Client: The target is a sporulation protein from Bacillaceae.

Target sequence: MNQTLAYLREALANYADRHHAVAIHLYKKLRSKPYKNEEQFVRDLSQKEAAFLDRMLRQEMKYAKEEQDDVRIHHLNEIYEQLI

Starting nanobody sequence: EVQLVESGGGLVQPGRSLTLSCAASGFLSSSYRSGWYRQAPGKQRELVAAISRHFIKYADSVKGRFTISRDNAKNSIYLQMNSLRPEDTALYYCAAYDNRLVQYYWGQGTQVTVSS

This is the structural model for those sequences.
């Protein structure tokens, strides 16, 4: 799993722990096969899954910006760039 | 810097239609997530519709009545509002999300009033 997808997995786990149904599904999907990169993963998303990820990533990038965590912003943004 | 200017608001009767426009000055790429929000007096600002390359999302209260669209050649975003109801009365804002700066750009808003 590349580093960008590892950051995504961590973020998804936090939302799955809060019982967000779409996050649970996405977390399982990300672990269901060896995705090579974020482009391959995003290509596998339904419209509902993509909309959830768009919302989650915007919130997570906001948190990372508040914490001045530029590395986390970079990796989450690499995924976000595939959605837009 | 991106500046957003809304237009097309006004006073209309229930059941009528209205088209809102949002013109971006400066650079607004097709990869920006864009949308329309609204705020009625005493209420929180709420999402009405959002558009990006992979999806369009509507608030439940406007599904089937409102349509968001984007014209990249004109650097503009539109909201077609059909079957307007008094509860649609609000100040409507255009917004664009700049993911590289992790921030939103907002317009000043255009008033929509639906009344007999």
């Amino acid at each position: 799993m590349n580093q960008t997808l590892a950051y995504l997995r961590e973020a998804l786990a936090n939302y799955a722990d809060r019982h967000h149904a779409v996050a649970i599904h996405l977390y399982k999907k990300l672990r269901s096969k060896p995705y090579k990169n974020e482009e391959q993963f995003v290509r596998d998303l339904s419209q509902k899954e993509a909309a959830f990820l768009d919302r989650m990533l915007r919130q997570e990038m906001k948190y990372a910006k508040e914490e001045q965590d530029d590395v986390r912003i970079h990796h989450l943004n690499e995924i976000y760039e595939q959605l837009i | 810097e991106v500046q957003l200017v809304e237009s097309g608001g006004g006073l209309v009767q229930p059941g009528r239609s209205l088209t809102l426009s949002c013109a971006a000055s400066g650079f607004l790429s097709s990869s920006y997530r864009s949308g329309w929000y609204r705020q009625a007096p005493g209420k929180q600002r709420e999402l009405v519709a959002a558009i990006s390359r992979h999806f369009i999302k509507y608030a439940d209260s406007v599904k089937g009545r409102f349509t968001i669209s984007r014209d990249n050649a004109k650097n503009s975003i539109y909201l077609q509002m059909n079957s307007l109801r008094p509860e649609d009365t609000a100040l409507y804002y255009c917004a664009a999300y700049d993911n590289r700066l992790v921030q939103y750009y907002w317009g000043q808003g255009t008033q929509v009033t639906v009344s007999s």

Consultant: All the structures and binding changes here are computed predictions, and none is confirmed by measurement.

Client: Numbering each chain sequentially, suppose the binder carries His54Leu. What happens to binding?

Consultant: Predicted binding decreases sharply. His54, in CDR2, rests against target Leu83 and hydrogen-bonds to the backbone of Gln82 and Leu83. Leucine's side chain cannot make those bonds, which may matter in this background, and the candidate has no reliable bound pose. The starting design remains our reference.

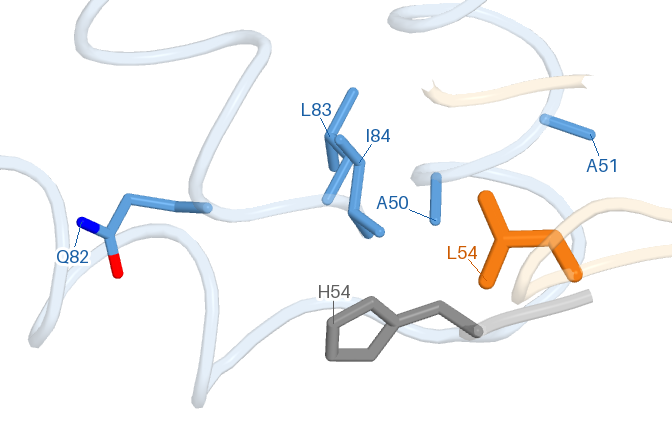
His54Leu near target Gln82, Leu83 and Ile84, with the old side chain gray, the new one orange and the target's residues blue. The close-ups each come from a single predicted structure, whose polar contacts are dashed; some don't hold up in repeat predictions, and the text doesn't count them.

Client: Does Lys57Glu help or hurt?

Consultant: It is predicted to help. Lys57 in CDR2 puts a positive charge beside target Arg55, whereas glutamate forms a salt bridge with it, plausibly turning repulsion into attraction. Nearby, binder Arg53 and His54 lose their bonds to the target's Gln82 backbone, and His54 gains contact with target Ile84. This candidate becomes the reference.

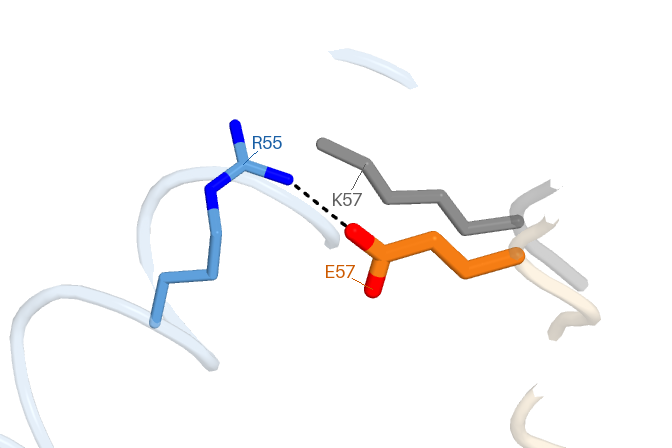
Lys57Glu beside target Arg55.

Client: Does a candidate with Arg33Glu and Tyr97Gln lose or gain affinity?

Consultant: It loses much of its predicted affinity. Arg33 in CDR1 forms a salt bridge with target Asp54, and Tyr97 in CDR3 lies against target Arg58, Met61 and Tyr80. Glutamate might repel Asp54, and glutamine offers less packing surface, but neither can be blamed separately. No convincing complex emerges, and the reference stands.

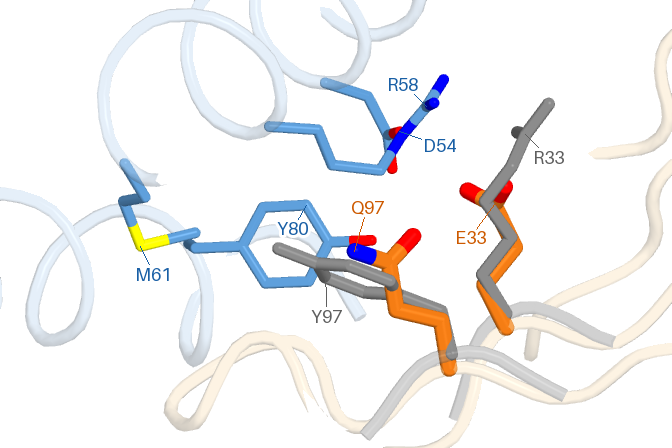
Arg33Glu and Tyr97Gln laid onto the reference pose, with target Asp54, Arg58, Met61 and Tyr80.

Client: What is your best estimate for Arg33Leu with Phe55Leu: stronger, weaker or preserved binding?

Consultant: Much weaker, by this estimate, with no dependable pose, so the pair is dropped. It removes both the salt bridge to target Asp54 and the CDR2 ring that leans on the same residue. Either loss could contribute.

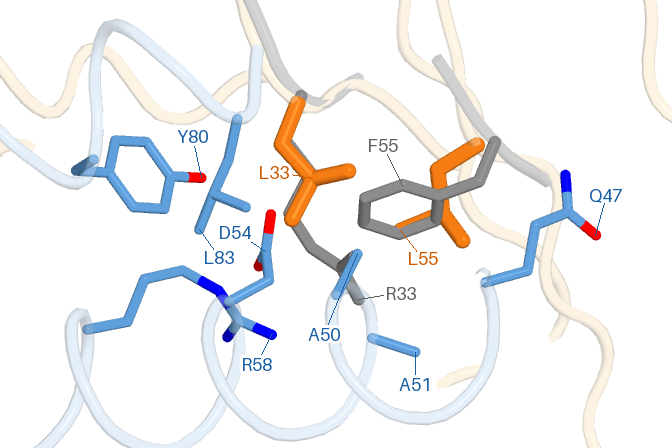
Arg33Leu and Phe55Leu overlaid on the reference pose, near target Ala51, Asp54 and Arg58.

Client: Rate Phe55Lys with Tyr104Gly: helps, hurts or neutral?

Consultant: Hurts badly, in the prediction. In the reference, Phe55 meets target Asp54, and Tyr104 in CDR3 hydrogen-bonds to target Arg58. A flexible charged chain and a glycine probably replace those rings poorly, though their effects aren't separated. The candidate cannot be placed with confidence and is set aside.

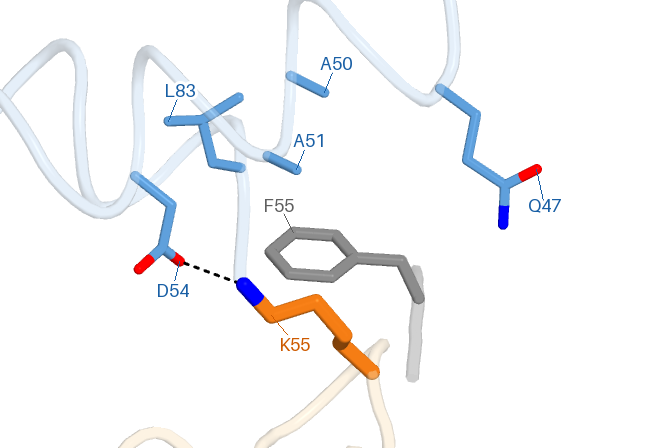
Phe55Lys among target Gln47, Ala50, Ala51 and Asp54.

Client: What happens to binding if Asn99Arg is introduced?

Consultant: Modelled binding falls steeply. Asn99 in CDR3 hydrogen-bonds to target Asn77 and Glu81 while nestling against Asn77 and Tyr80. Arginine could in principle pair with Glu81, but it may be too long for this spot. No reliable pose results, so asparagine stays.

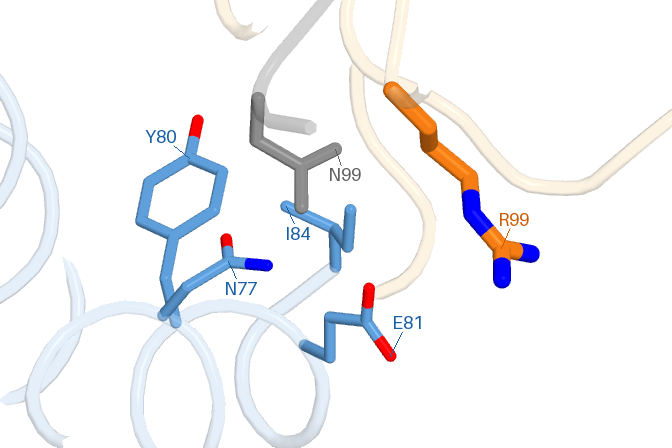
Asn99Arg laid onto the reference pose, with target Asn77, Tyr80 and Glu81.

Client: Does Tyr97Ala help or hurt?

Consultant: It is predicted to hurt greatly, leaving no convincing complex. Alanine's methyl group presumably cannot cover target Arg58, Met61 and Tyr80 as the ring does. This single substitution shows that Tyr97 matters in its own right, and it is retained.

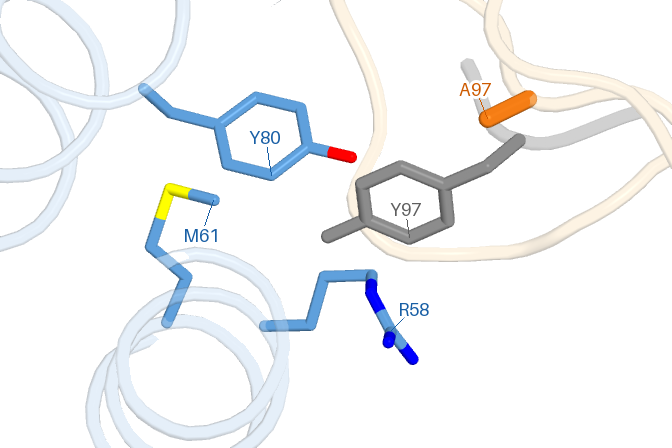
Tyr97Ala overlaid on the reference pose, with target Arg58, Met61 and Tyr80.

Client: Does combining Arg33Leu and His54Leu lose or gain affinity against the reference?

Consultant: It gains predicted affinity and becomes the reference. Leu33 makes no steady contact here, giving up the salt bridge to target Asp54 but also removing a positive charge beside target Arg58. Leu54 sits against target Ala50 and Leu83, a suitably nonpolar patch. Binder Arg53 regains its bond to the target's Gln82 backbone, and binder Phe55 reaches target Ala50.

Both substitutions appear in earlier candidates that fare badly, so context seems to matter: Leu54 now has Leu33 and Glu57 alongside it, and Leu33 has Phe55 intact. Neither earns the credit alone.

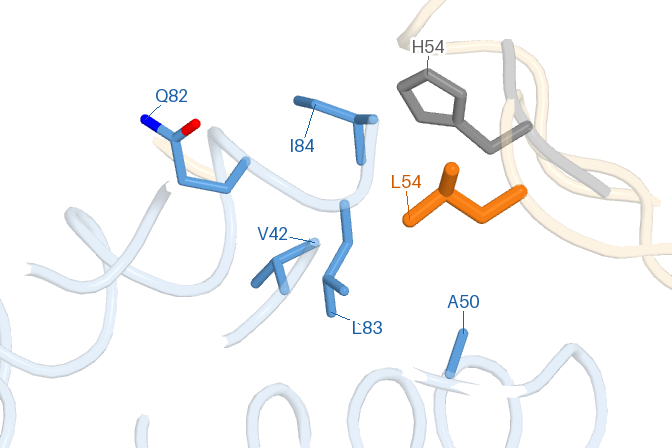
His54Leu with target Val42, Ala50 and Leu83.

Client: Would you estimate that Ser52Ala strengthens, weakens or preserves binding?

Consultant: Weakens it greatly, by this estimate, with no trustworthy pose. Ser52 in CDR2 only grazes target Leu83, so its contacts don't explain the result. Its hydroxyl might support the loop's shape. Serine stays.

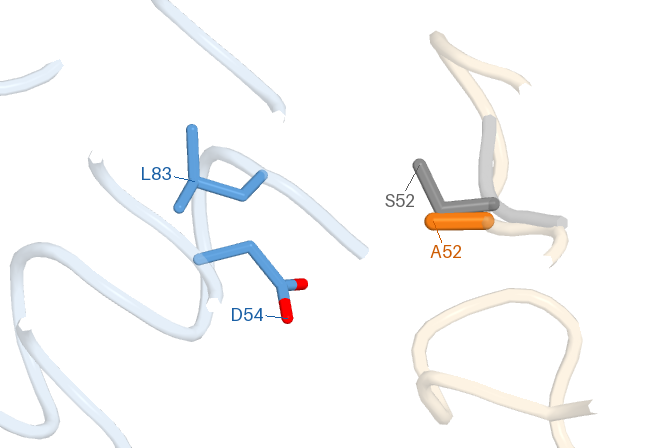
Ser52Ala laid onto the reference pose, near target Asp54 and Leu83.

Client: How do you rate Phe55Met with Arg100Ser: helpful, harmful or neutral?

Consultant: Very harmful, as computed. Phe55 now covers target Gln47, Ala50, Ala51 and Asp54, while Arg100 in CDR3 forms a salt bridge with target Glu81. The flat ring and the charge disappear together, so their shares are unknown. The binder's placement becomes uncertain, and neither substitution is kept.

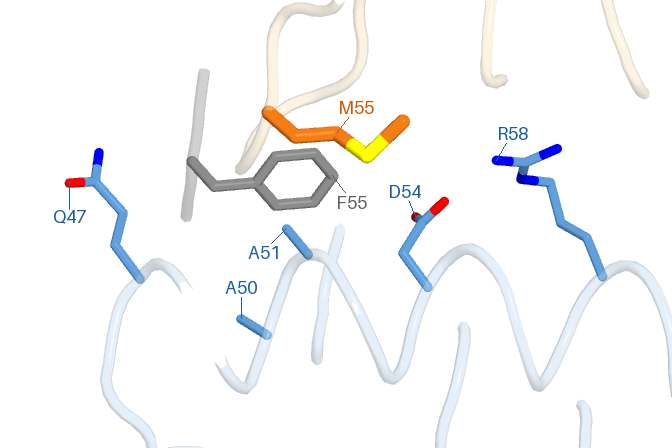
Phe55Met with target Gln47, Ala50, Ala51 and Asp54.

Client: And with Phe55Ile alone, what happens to binding?

Consultant: Predicted binding drops sharply, without a reliable pose. Isoleucine is hydrophobic too, but its branched shape probably cannot lie along the target helix from Gln47 to Asp54 as a ring does. The reference keeps phenylalanine.

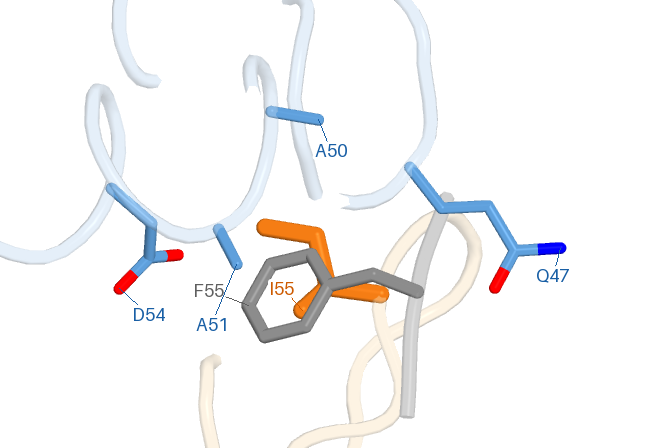
Phe55Ile overlaid on the reference pose, with target Gln47, Ala50, Ala51 and Asp54.

Client: Does Leu28Thr help or hurt?

Consultant: It helps in the prediction and joins the reference. Neither residue at this CDR1 position touches the target consistently, so the contacts offer no explanation.

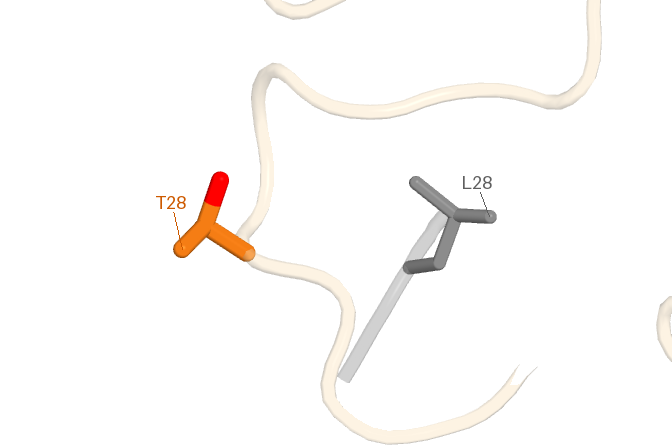
Leu28Thr, with the old binder laid onto the new pose and no target residue close enough to draw.

Client: Does the Gln103Asp candidate lose or gain affinity?

Consultant: It gains modelled affinity and is the new reference. Gln103 in CDR3 has no lasting target contact, while aspartate just brushes target Lys65. Attraction between opposite charges is a plausible reason, although no salt bridge appears.

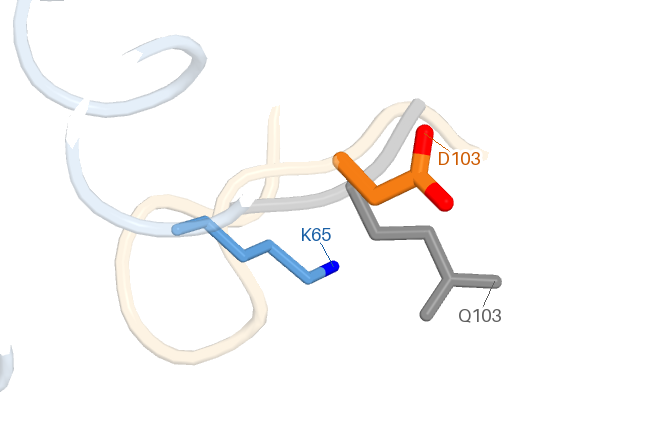
Gln103Asp beside target Lys65.

Client: By your best estimate, does Leu54Phe strengthen, weaken or preserve binding?

Consultant: It is expected to weaken it greatly. Phenylalanine meets target Ala50 and Leu83 just as leucine does, so the contacts alone don't account for the drop. The larger, stiffer side chain may fit less comfortably. Leucine stays.

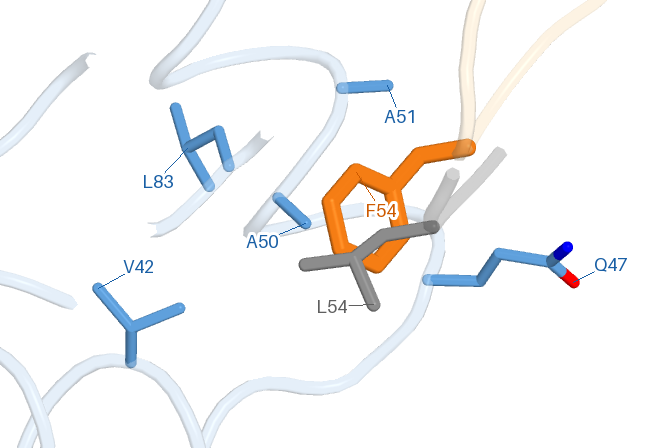
Leu54Phe among target Val42, Ala50 and Leu83.

Client: Rate Tyr104Arg: helps, hurts or neutral?

Consultant: Hurts severely, by prediction, and no credible pose remains. Tyr104 hydrogen-bonds to target Arg58, and arginine would bring a like charge to that spot, probably causing repulsion. The reference is unchanged.

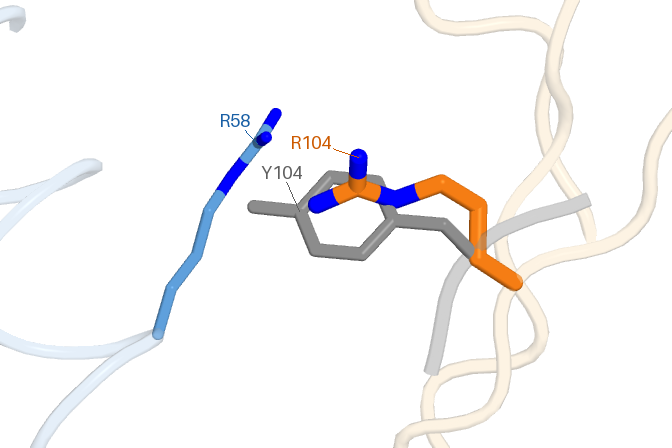
Tyr104Arg beside target Arg58.

Client: Suppose Ser31His goes in. What happens to binding?

Consultant: Predicted binding stays about level. Ser31 in CDR1 skims target Ile84, and histidine presses against it more fully, but the extra contact brings no clear benefit. Serine is retained.

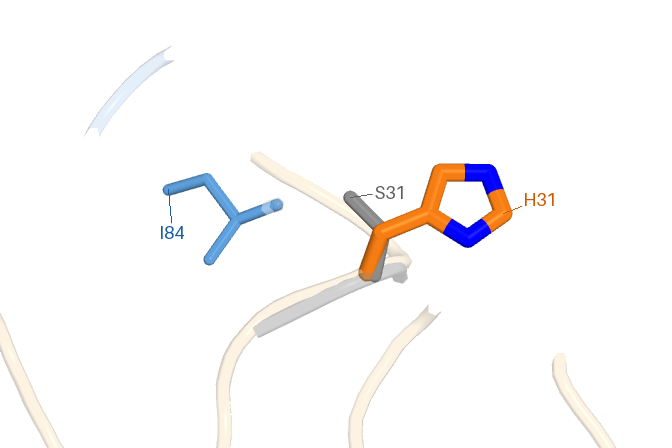
Ser31His beside target Ile84.

Client: Does Phe55Tyr help or hurt?

Consultant: Neither, as modelled. Tyrosine keeps the packing against target Gln47, Ala50, Ala51 and Asp54 and adds a hydrogen bond to Asp54. Set beside the nonaromatic replacements, this suggests that the ring is what counts. The reference keeps Phe55.

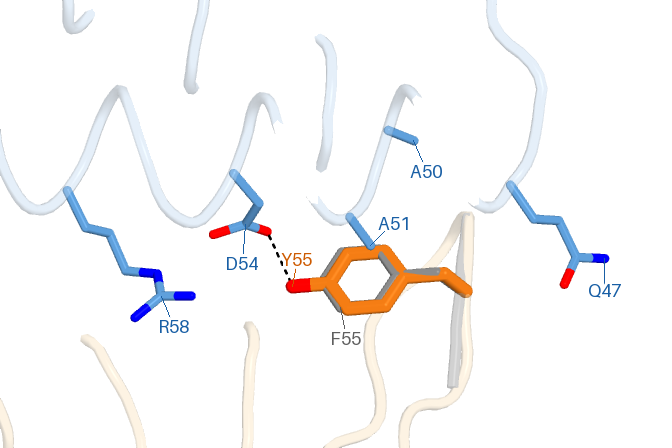
Phe55Tyr with target Gln47, Ala50, Ala51 and Asp54.

Client: Does Arg53Val with Ile56Gln lose or gain affinity?

Consultant: It loses predicted affinity, so this CDR2 pair is left out. Arg53 hydrogen-bonds to the backbone of target Gln82 and Ile84 and rests on Ile84, whereas valine only grazes Leu83 and Ile84. Gln56 also gives up isoleucine's faint touch on target Gln47. The lost hydrogen bonds may contribute, but neither substitution is seen alone.

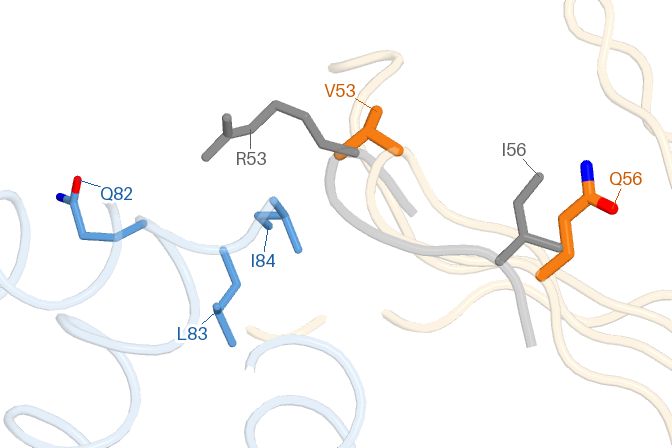
Arg53Val and Ile56Gln near target Gln82, Leu83 and Ile84.

Client: What is your estimate for Asn99Leu: does it strengthen, weaken or preserve binding?

Consultant: Weakens it greatly, by this estimate. Leucine lies against target Asn77, Tyr80, Glu81 and Ile84, but the hydrogen bonds to Asn77 and Glu81 vanish. Elsewhere, binder Tyr32 gains contact with target Ile84, and binder Leu33 loses the contact it has with target Arg58 in the current reference. Broader packing apparently cannot replace the polar bonds, so Asn99 stays.

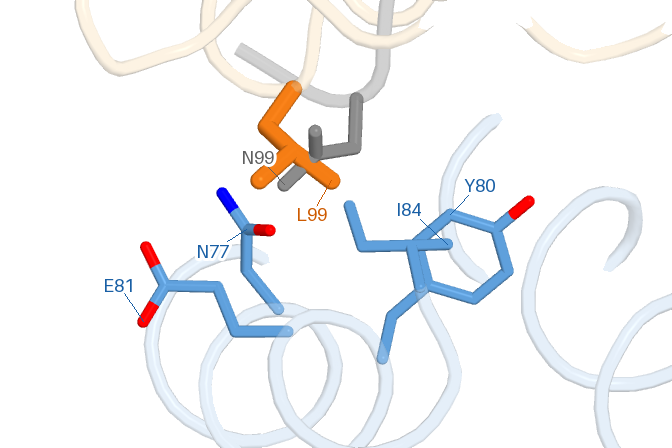
Asn99Leu among target Asn77, Tyr80, Glu81 and Ile84.

Client: Which candidate ranks best overall?

Consultant: The one carrying Leu28Thr, Arg33Leu, His54Leu, Lys57Glu and Gln103Asp. It is predicted to bind far better than the starting design, with a confidently modelled interface.

Its sequence: EVQLVESGGGLVQPGRSLTLSCAASGFTSSSYLSGWYRQAPGKQRELVAAISRLFIEYADSVKGRFTISRDNAKNSIYLQMNSLRPEDTALYYCAAYDNRLVDYYWGQGTQVTVSS

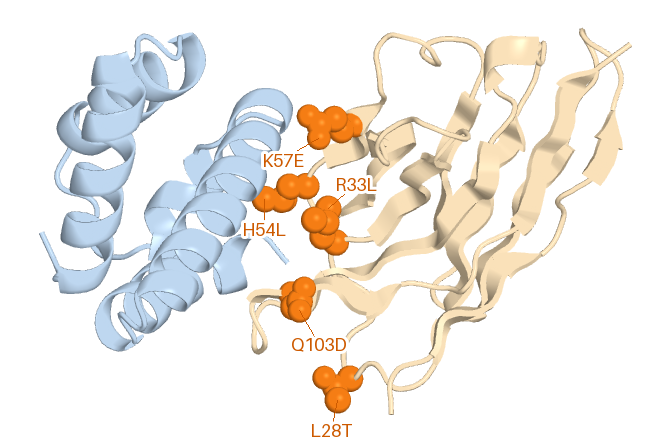
The whole final complex, with the target pale blue, the binder pale orange and the side chains that differ from the start as orange spheres.

Client: What does this target want from a binder?

Consultant: The predictions favor CDR2 and CDR3 carrying the interface across a mostly helical site. In CDR2, they favor an aromatic ring at 55, phenylalanine or tyrosine, and a negative charge at 57 facing target Arg55. Leucine at 54 suits target Ala50 and Leu83 when binder Leu33 and Glu57 accompany it. Ser52 is worth keeping, as probably is Arg53, which bonds to the backbone at the target's C-terminus.

In CDR3, they favor tyrosine at 97 across target Arg58, Met61 and Tyr80, a compact hydrogen-bonding asparagine at 99, and tyrosine at 104 facing target Arg58. Binder Leu101 and Val102 engage target Lys65, though neither is varied here. At the margins, aspartate at 103 and threonine at 28 are preferred despite little or no contact.

The predictions argue against nonaromatic residues at binder positions 55 and 97, phenylalanine at 54, leucine or arginine at 99, and positive charges facing target Arg55 or Arg58. Added contact alone is no assurance of better predicted binding, and a substitution's value can depend on the residues around it.